The target is an SCP domain-containing protein from Actinomycetes.

Target sequence: MTTKVSTQSPPSTDEQIVEEVLAHINAARKAEGLAALQLDDDLSRASALHNKLMINGCGLSHQCSGEGDIGKRFSAQGVRWSSAGENIGFGSSGSSAAAMIKAANGLTDSMLAETPPNDGHRKNLLSKGFTRIGLSIVRDSKGVTWMTQDFVG

Starting minibinder sequence: NITIDLTEDDFGEDEDEDEDEAFARIQQAVARMLMRLFEEAMRRRREAGEDDEEFAGLAPYFSAQIRGGEASYTIFDPRTREAITFRLLRPQ

Modelled complex:
């Protein structure tokens, strides 16, 4: 069942996936007593550009050929920031929105489950210093779902 | 859980690179290696006739993070819930 407001279109499949993945991340933050991260469209554009490079041959790297480090990538999209972090990951998934959400949330849960001293993903997700997040979740032609989570404060 | 520290020595040195260039090159080399391992695992599963959806529920997750100039890569096995983490130490 879908309710539609006359001034808005229903979300695309891509927007639906981002909304669900963001809600999952913010639920984990709420459980830790943290403020929700605000989705930033410019930062999400940086996330999407990086996902594309990773999928198109770069692999799982924070800096692909032809781009700068994460700080330069975020600034290139007009994002102003004092601190920055990034989580990236991939896993196999079926092609439906539900399957892609499950893969992205599974990746996020594996990051949240980390324990010291190897808890860098968890520290990014649960940082008090970050206030905004960019997200991109894309399934490639080989059935691999890739996620980029970009954080700024 | 297993932690493995990687340095420039593990990937060869290039005297013409500065420290930031070497760090980026090492990250890209590790990333390519992990992707090849994942692709080979997927190829072998398909050749064995395993169901894609069933394998997706059992396949490892691959992730990386960067925070404050430090980077690491993790392979997480959802069946055992164990992780192998590769920490990338910045080259001199």
């Amino acid at each position: 069942m879908t309710t539609k407001v006359s001034t808005q279109s229903p979300p695309s499949t891509d927007e639906q996936i981002v909304e669900e993945v963001l809600a999952h991340i913010n639920a984990a933050r709420k459980a830790e007593g943290l403020a929700a991260l605000q989705l930033d469209d410019d930062l999400s554009r940086a996330s999407a550009l990086h996902n594309k490079l990773m999928i198109n041959g770069c692999g799982l790297s924070h800096q692909c050929s032809g781009e700068g480090d994460i700080g330069k990538r975020f600034s290139a999209q007009g994002v102003r920031w004092s601190s920055a972090g990034e989580n990236i990951g991939f896993g196999s998934s079926g092609s439906s929105a539900a399957a892609m959400i499950k893969a992205a949330n599974g990746l996020t849960d594996s990051m949240l489950a980390e324990t010291p001293p190897n808890d860098g993903h968890r520290k990014n997700l649960l940082s008090k210093g970050f206030t905004r997040i960019g997200l991109s979740i894309v399934r490639d032609s080989k059935g691999v779902t890739w996620m980029t989570q970009d954080f700024v404060g | 859980n297993i932690t493995i520290d990687l340095t420039e020595d593990d990937f060869g040195e290039d005297e013409d690179e500065d420290e930031d260039e070497a760090f980026a090159r090492i990250q890209q080399a590790v990333a390519r290696m992990l992707m090849r391992l994942f692709e080979e695992a997927m190829r072998r599963r398909r050749e064995a006739g395993e169901d894609d959806e069933e394998f997706a529920g059992l396949a490892p997750y691959f992730s990386a993070q960067i925070r404050g100039g430090e980077a690491s890569y993790t392979i997480f096995d959802p069946r055992t819930r164990e992780a192998i983490t590769f920490r990338l130490l910045r080259p001199q």

Every structure and every effect on binding described here comes from computation rather than experiment.

## Variant 1

What does changing the binder by Arg81Lys + Arg87Ser do to its interaction with the target?

Prediction: It loosens the interaction, so the starting design remains the reference. In the binder's fourth strand, Lys81 gives up a faint contact with target Ala113, while Ser87 forms a hydrogen bond to target Asn118, which the arginine only grazes. Binder Gln65 also gains contact with target Asn87. However, binder Thr3 loses its own bond to target Asn118 and binder Tyr73 leaves target Leu60, losses that may outweigh the gains.

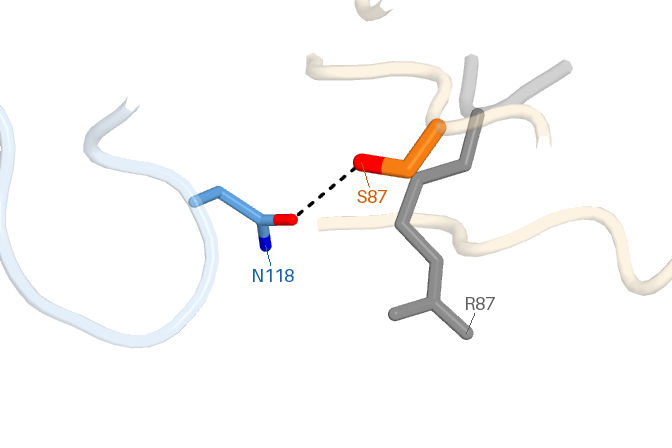
Arg87Ser beside target Asn118, with the old side chain gray, the new one orange and the target blue. These views use one predicted model apiece and draw its polar contacts as dashes; the text counts only contacts that most of the models share.

## Variant 2

Would Met35Val hurt the binder's grip on the target?

Prediction: Yes, it would weaken binding. From the binder's first helix, Met35 reaches the rings of target Phe90 and Trp146. Valine only brushes target Gly59 and Trp146, so it is probably too short to fill this hydrophobic patch.

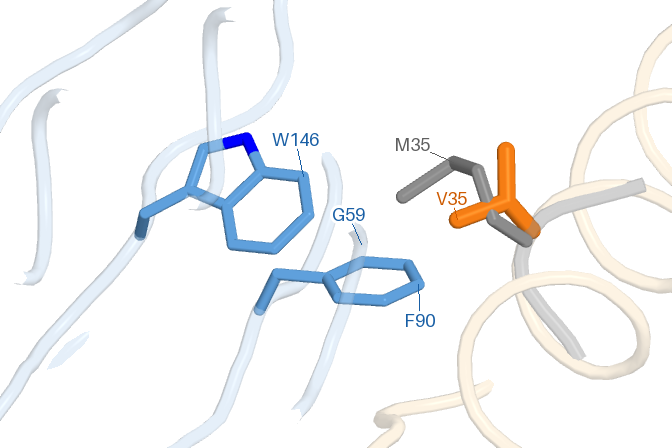
Met35Val with target Gly59, Phe90 and Trp146.

## Variant 3

Does Arg67Ile strengthen binding?

Prediction: No, binding gets weaker. Arg67, in the binder's second strand, lies against target Lys123 and hydrogen-bonds to its backbone. Isoleucine touches target Gly120 and Lys123, but its side chain cannot make that bond. Binder Ile66 also loses contact with target Ile70, packing against Glu86 and a backbone bond to Asn124, suggesting that the disturbance spreads next door.

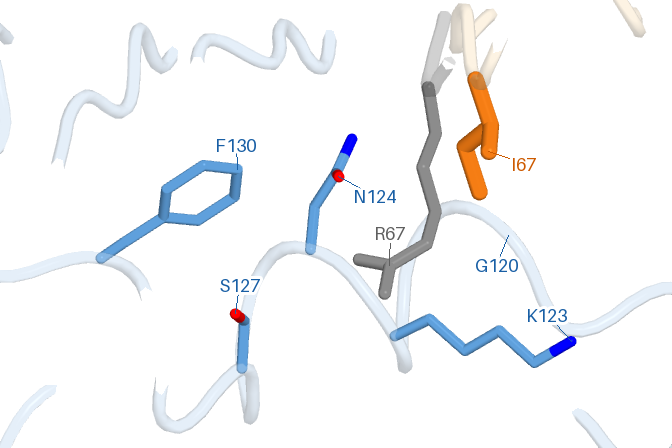
Arg67Ile with target Gly120, Lys123 and Asn124.

## Variant 4

Should Arg67Leu be avoided?

Prediction: Not necessarily; it is neutral, and the reference stays. Leucine trades the arginine's contacts with target Lys123 for hydrophobic contact with target Phe130. The hydrogen bond thus seems replaceable, and the contrast with isoleucine suggests that shape matters here.

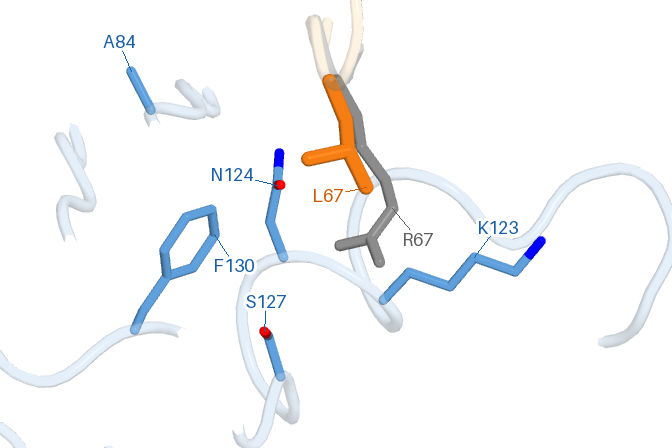
Arg67Leu with target Lys123 and Phe130.

## Variant 5

How does Asn1Arg + Phe62Tyr + Gln65His affect the interaction?

Prediction: The interaction holds, and the changes are not kept. At the binder's tip, Arg1 adds a hydrogen bond to target Thr115. In the second strand, Tyr62 keeps the backbone pairing and packing with target Phe90, and His65 keeps the backbone bonds to target His62 and His121. Such bonds can survive a side-chain swap, which may explain the tolerance. Binder Arg67 shifts toward target Ser127 and Phe130.

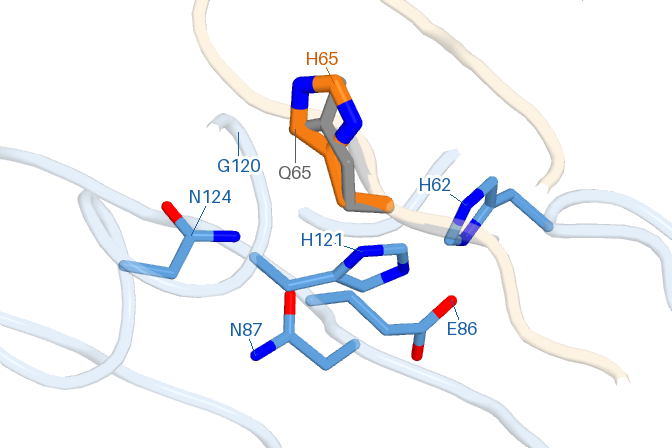
Gln65His with target His62, Gly120 and His121.

## Variant 6

Would Ala56Asn hurt the binder's grip?

Prediction: No, binding should hold steady. This binder loop residue still rests on target Ser93 and now reaches Ala99 as well. The extra contact brings no clear benefit, and the reference keeps alanine.

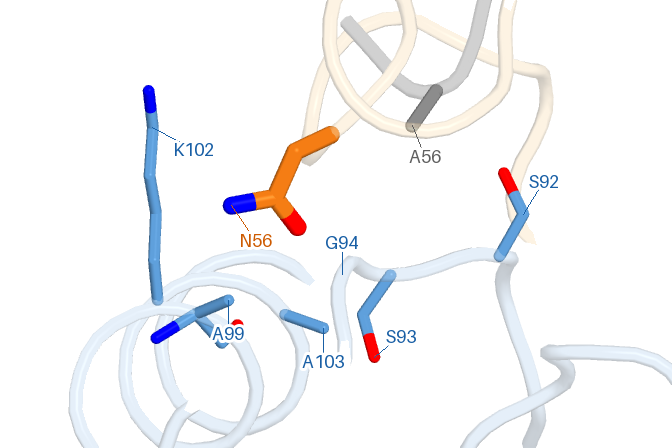
Ala56Asn with target Ser93 and Ala99.

## Variant 7

Does Arg67Ile + Phe76Tyr + Arg81Ala strengthen binding?

Prediction: No, it weakens binding. Binder Ile67 again lacks the hydrogen bond to target Lys123. Tyr76, in the binder's third strand, meets target Ser110 just as phenylalanine does, while binder Ala81 and Tyr73 lose touch with target Ala113 and Leu60, respectively. Arg67Ile is a likely contributor, since it is unfavorable alone.

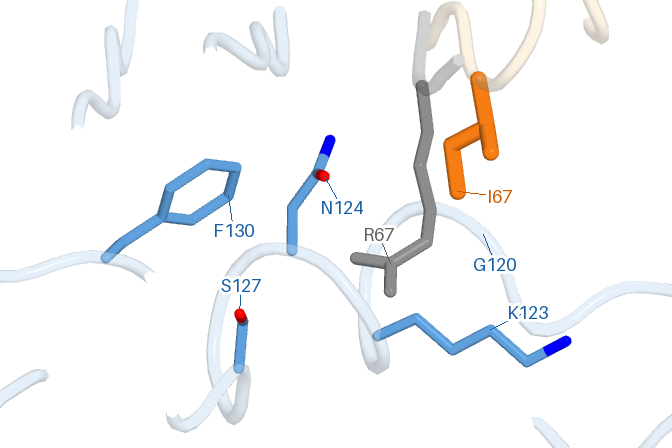
Arg67Ile with target Gly120 and Lys123.

## Variant 8

Should Met35Trp + Ala64His be avoided?

Prediction: Yes, binding drops sharply. The variant cannot be placed reliably on the target, so its contacts are unknown. In the reference, binder Ala64 nestles among target Leu60, His62 and Ile88, and binder Met35 meets target Phe90 and Trp146. Larger rings could crowd either site, but the two effects cannot be separated.

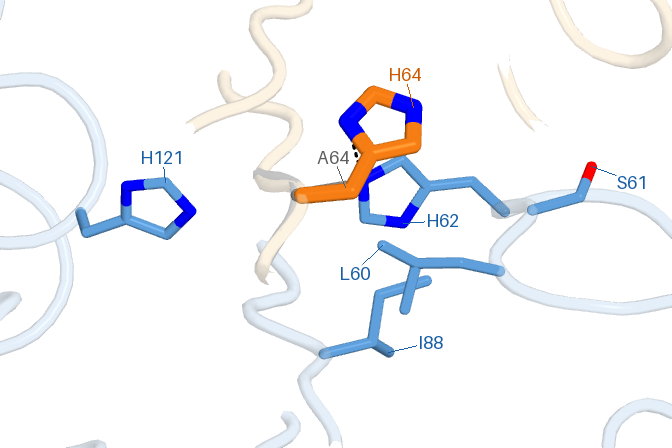
Ala64His with target Leu60, His62 and Ile88.

## Variant 9

What does Ala31Ser + Gln65Asp + Arg67Phe do to the interaction?

Prediction: Nothing notable; the interaction holds and the reference stands. In the binder's helix, Ser31 exchanges packing for a hydrogen bond to the backbone of target Leu60. Binder Asp65 adds a bond to target His121 but brings its negative charge near target Glu114. Binder Phe67 lies across target Gly120, Lys123 and Asn124 without arginine's hydrogen bond, and binder Ile66 loses some packing. Gains and costs may cancel.

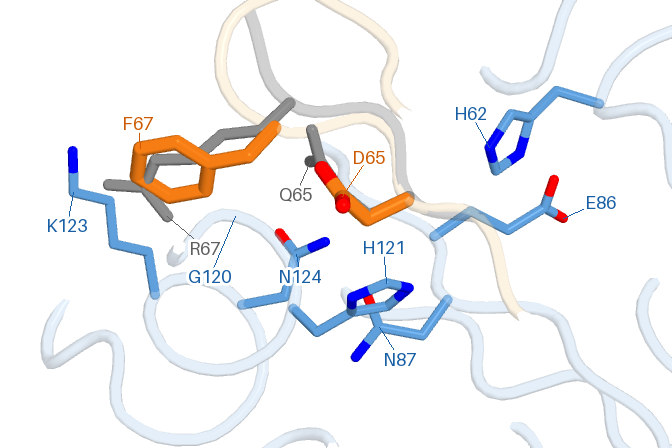
Gln65Asp + Arg67Phe with target Gly120, His121, Lys123 and Asn124.

## Variant 10

Would Ala24Tyr + Ser63Leu hurt the binder's grip?

Prediction: No, it would improve it, and this variant becomes the reference. In the binder's second strand, Ser63 touches only target His121, whereas leucine also reaches the hydrophobic Leu107 and Met111. On the helix, Tyr24 settles against target Gln63, which alanine hardly reaches. Binder Gln28 gains a bond to target Ser61, while binder Ala31 leaves target Leu60. Both larger side chains plausibly bury more surface, though neither is tested alone.

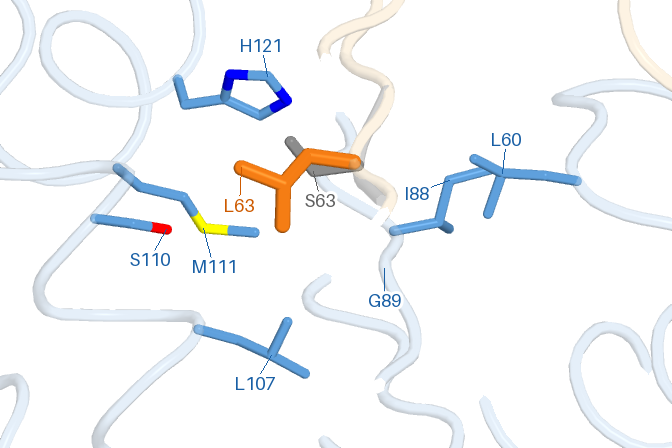
Ser63Leu with target Leu107, Met111 and His121.

## Variant 11

Does Gln65Asn strengthen binding?

Prediction: No, binding gets weaker than in the new reference. The shorter residue keeps the backbone bonds to target His62 and His121 and still sits against Gly120 and His121. Binder Ala56 loses contact with target Ser92, but nothing at the changed position explains the result.

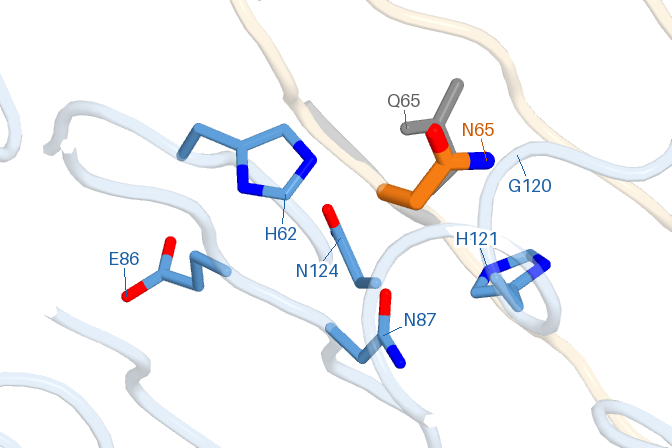
Gln65Asn with target His62, Gly120 and His121.

## Variant 12

Should Phe38Leu + Leu63Ile be avoided?

Prediction: Yes, binding falls steeply, and no dependable bound structure emerges. In the reference, Phe38 on the binder's helix covers target Phe90 and Val144, while binder Leu63 fits against target Leu107, Met111 and His121. Both replacements remain hydrophobic, so the lost ring, the branch nearer the backbone, or both may spoil the fit.

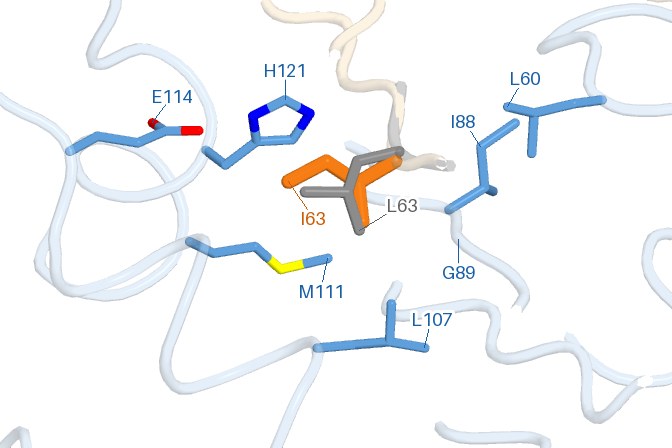
Leu63Ile with target Leu107, Met111 and His121.

## Variant 13

What does Asp5Glu + Tyr24Phe + Tyr61Gln do to the interaction?

Prediction: It tightens the interaction, and all three changes enter the reference. Binder Tyr61 simply rests on target Gly106 and Leu107. Glutamine keeps the Leu107 contact and hydrogen-bonds to the target's Gly106 backbone and Ser110, as suits an amide that both donates and accepts. Binder Phe24 extends its contact from target Gln63 to Cys64 and Ser65. Binder position 5 makes no lasting contact either way, so the other two changes are likelier contributors.

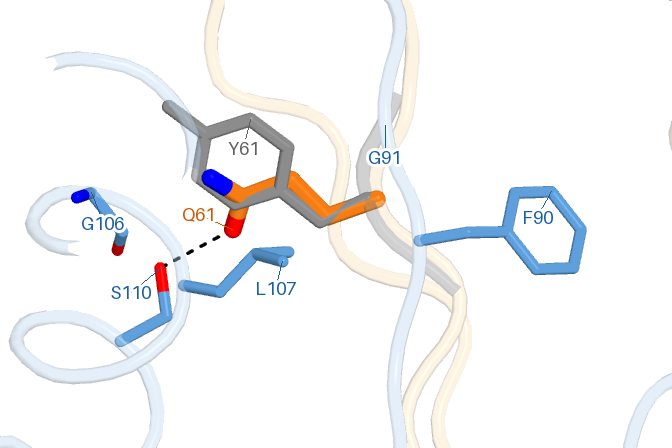
Tyr61Gln with target Gly106, Leu107 and Ser110.

## Variant 14

Would Phe24Met + Ala64Val + Gln65Val hurt the binder's grip?

Prediction: Yes, it would weaken binding greatly. Binder Met24 retains only target Gln63. Binder Val64 stops packing against target His62, although it takes over the backbone bond to that residue from position 65. Binder Gln27, Arg45 and Leu63 lose contacts too. Two adjacent branched residues may seat the strand poorly, but the missing ring at 24 could also matter.

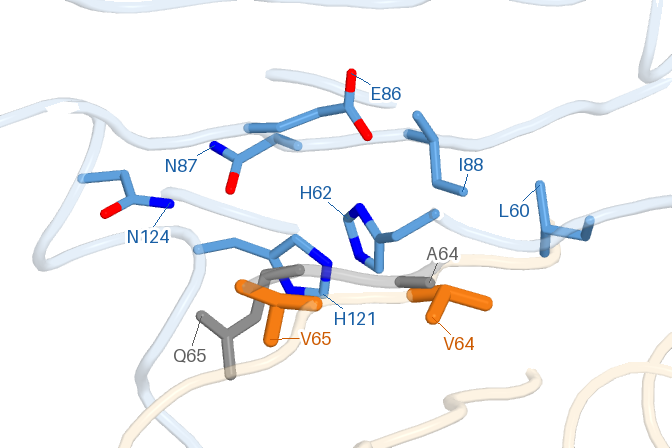
Ala64Val + Gln65Val with target Leu60, His62, Ile88 and His121.

## Variant 15

Does Glu53Ile + Leu63His strengthen binding?

Prediction: No, binding gets much weaker. In the binder's loop, uncharged Ile53 still touches target Gly94 but forfeits a salt bridge with target Arg139. The more polar binder His63 keeps target Met111 and His121 but misses Leu107. Hydrogen bonds from binder Gln27, Arg45 and Gln61 also disappear. Losing either the charge pair or the hydrophobic fit could account for the drop.

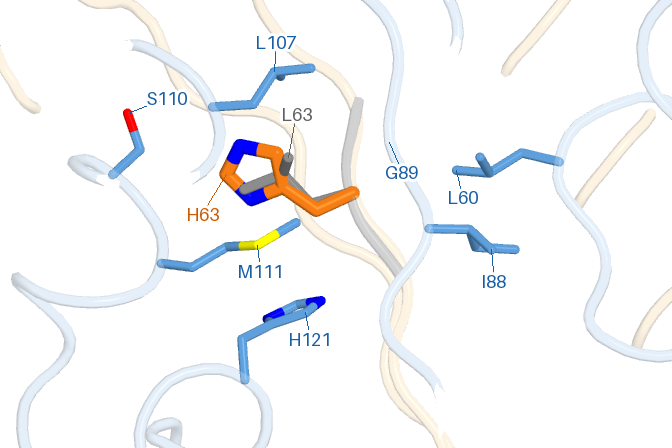
Leu63His with target Leu107, Met111 and His121.

## Variant 16

Should Gln65Asn be avoided in the current reference?

Prediction: No, here it boosts binding and is carried forward. Binder Asn65 keeps glutamine's contacts and adds a hydrogen bond to target His121, which is absent in variant 11. The two backgrounds differ only at binder positions 5, 24 and 61, so those changes may subtly reposition the strand in favor of the shorter amide.

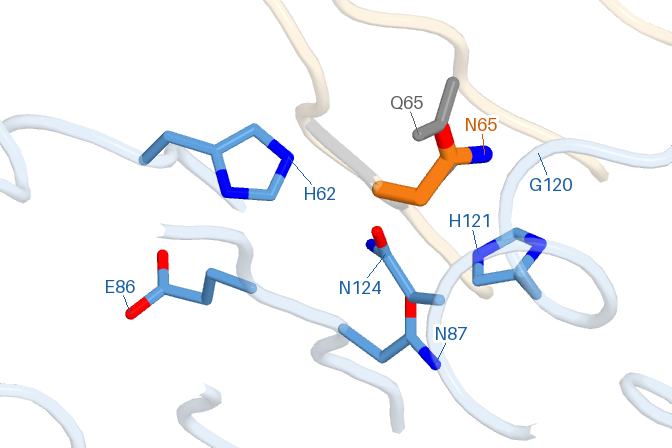
Gln65Asn with target His62, Gly120 and His121.

## Variant 17

How does Phe24Trp + Ala56Gly + Gln61Glu affect the interaction?

Prediction: It loosens the interaction severely. Despite its size, binder Trp24 only skims target Gln63. Binder Gly56, lacking a methyl group, gives up most of the contact with target Ser92 and Ser93. Binder Glu61 still bonds to target Ser110 but not to the Gly106 backbone, probably because a carboxylate has no hydrogen to donate. Any of these losses may contribute.

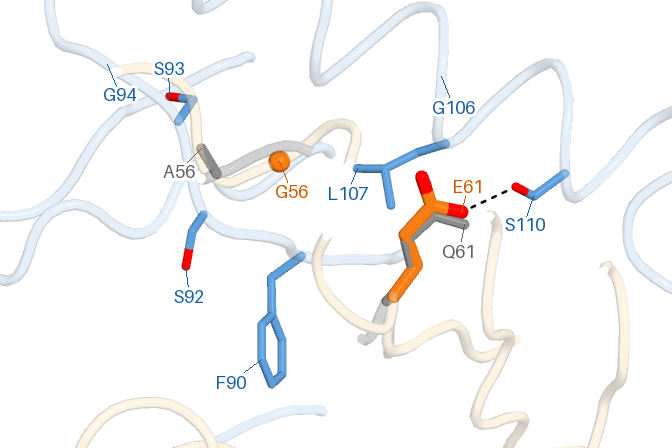
Ala56Gly + Gln61Glu with target Ser92, Ser93, Gly106 and Ser110.

## Variant 18

Would Ala56Glu + Ala64Trp + Tyr73Trp hurt the binder's grip?

Prediction: Yes, badly, and the modelled complex is too uncertain to show new contacts. In the reference, binder Ala56 rests on target Ser92 and Ser93, while binder Tyr73 grazes target Leu60 and His62, which also flank binder Ala64. Crowding at 64 would fit variants 8 and 14, though none of the three isolates it.

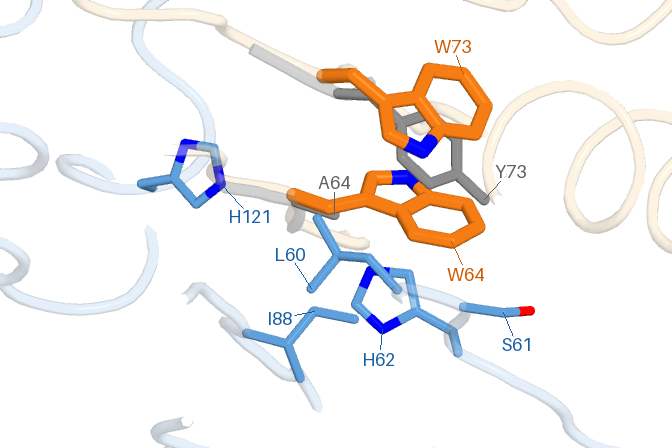
Ala64Trp + Tyr73Trp with target Leu60, His62 and Ile88.

## What the target wants

The best design is variant 16, predicted to bind far better than the start, with a confidently modelled interface. It carries Asp5Glu + Ala24Phe + Tyr61Gln + Ser63Leu + Gln65Asn.

Final sequence: NITIELTEDDFGEDEDEDEDEAFFRIQQAVARMLMRLFEEAMRRRREAGEDDEEFAGLAPQFLANIRGGEASYTIFDPRTREAITFRLLRPQ

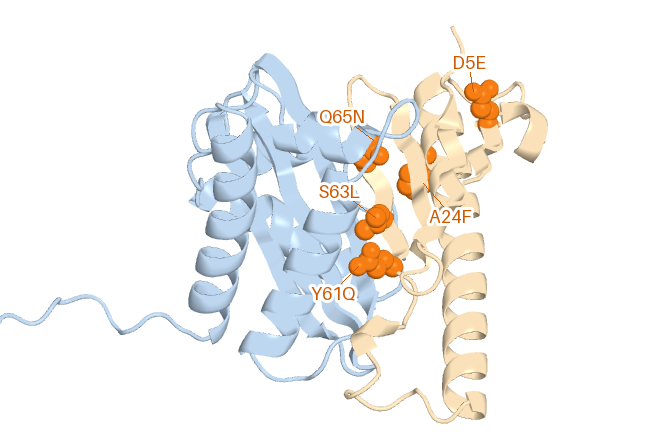
The final complex, with the target pale blue, the binder pale orange and side chains that differ from the start as orange spheres.

The predictions favor a binder strand whose residues 62, 64 and 66 pair backbone to backbone with target Phe90, Ile88 and Glu86. Along it, they favor a hydrogen-bonding glutamine at 61, leucine at 63 against target Leu107 and Met111, and a small alanine at 64. Asparagine at 65 helps in the setting where it adds a bond to target His121, and position 67 accepts arginine or leucine.

Beyond the strand, the favored binder places Phe24 over target Gln63 to Ser65, sets the long, hydrophobic Met35 and aromatic Phe38 around target Phe90, and pairs acidic Glu53 with target Arg139.

The predictions argue directly against valine at binder position 35 and isoleucine at 67. From combined changes only, they also caution against enlarging Ala64, replacing Leu63 with isoleucine or histidine, and giving up Phe24, Phe38, the charge at 53 or the amide at 61.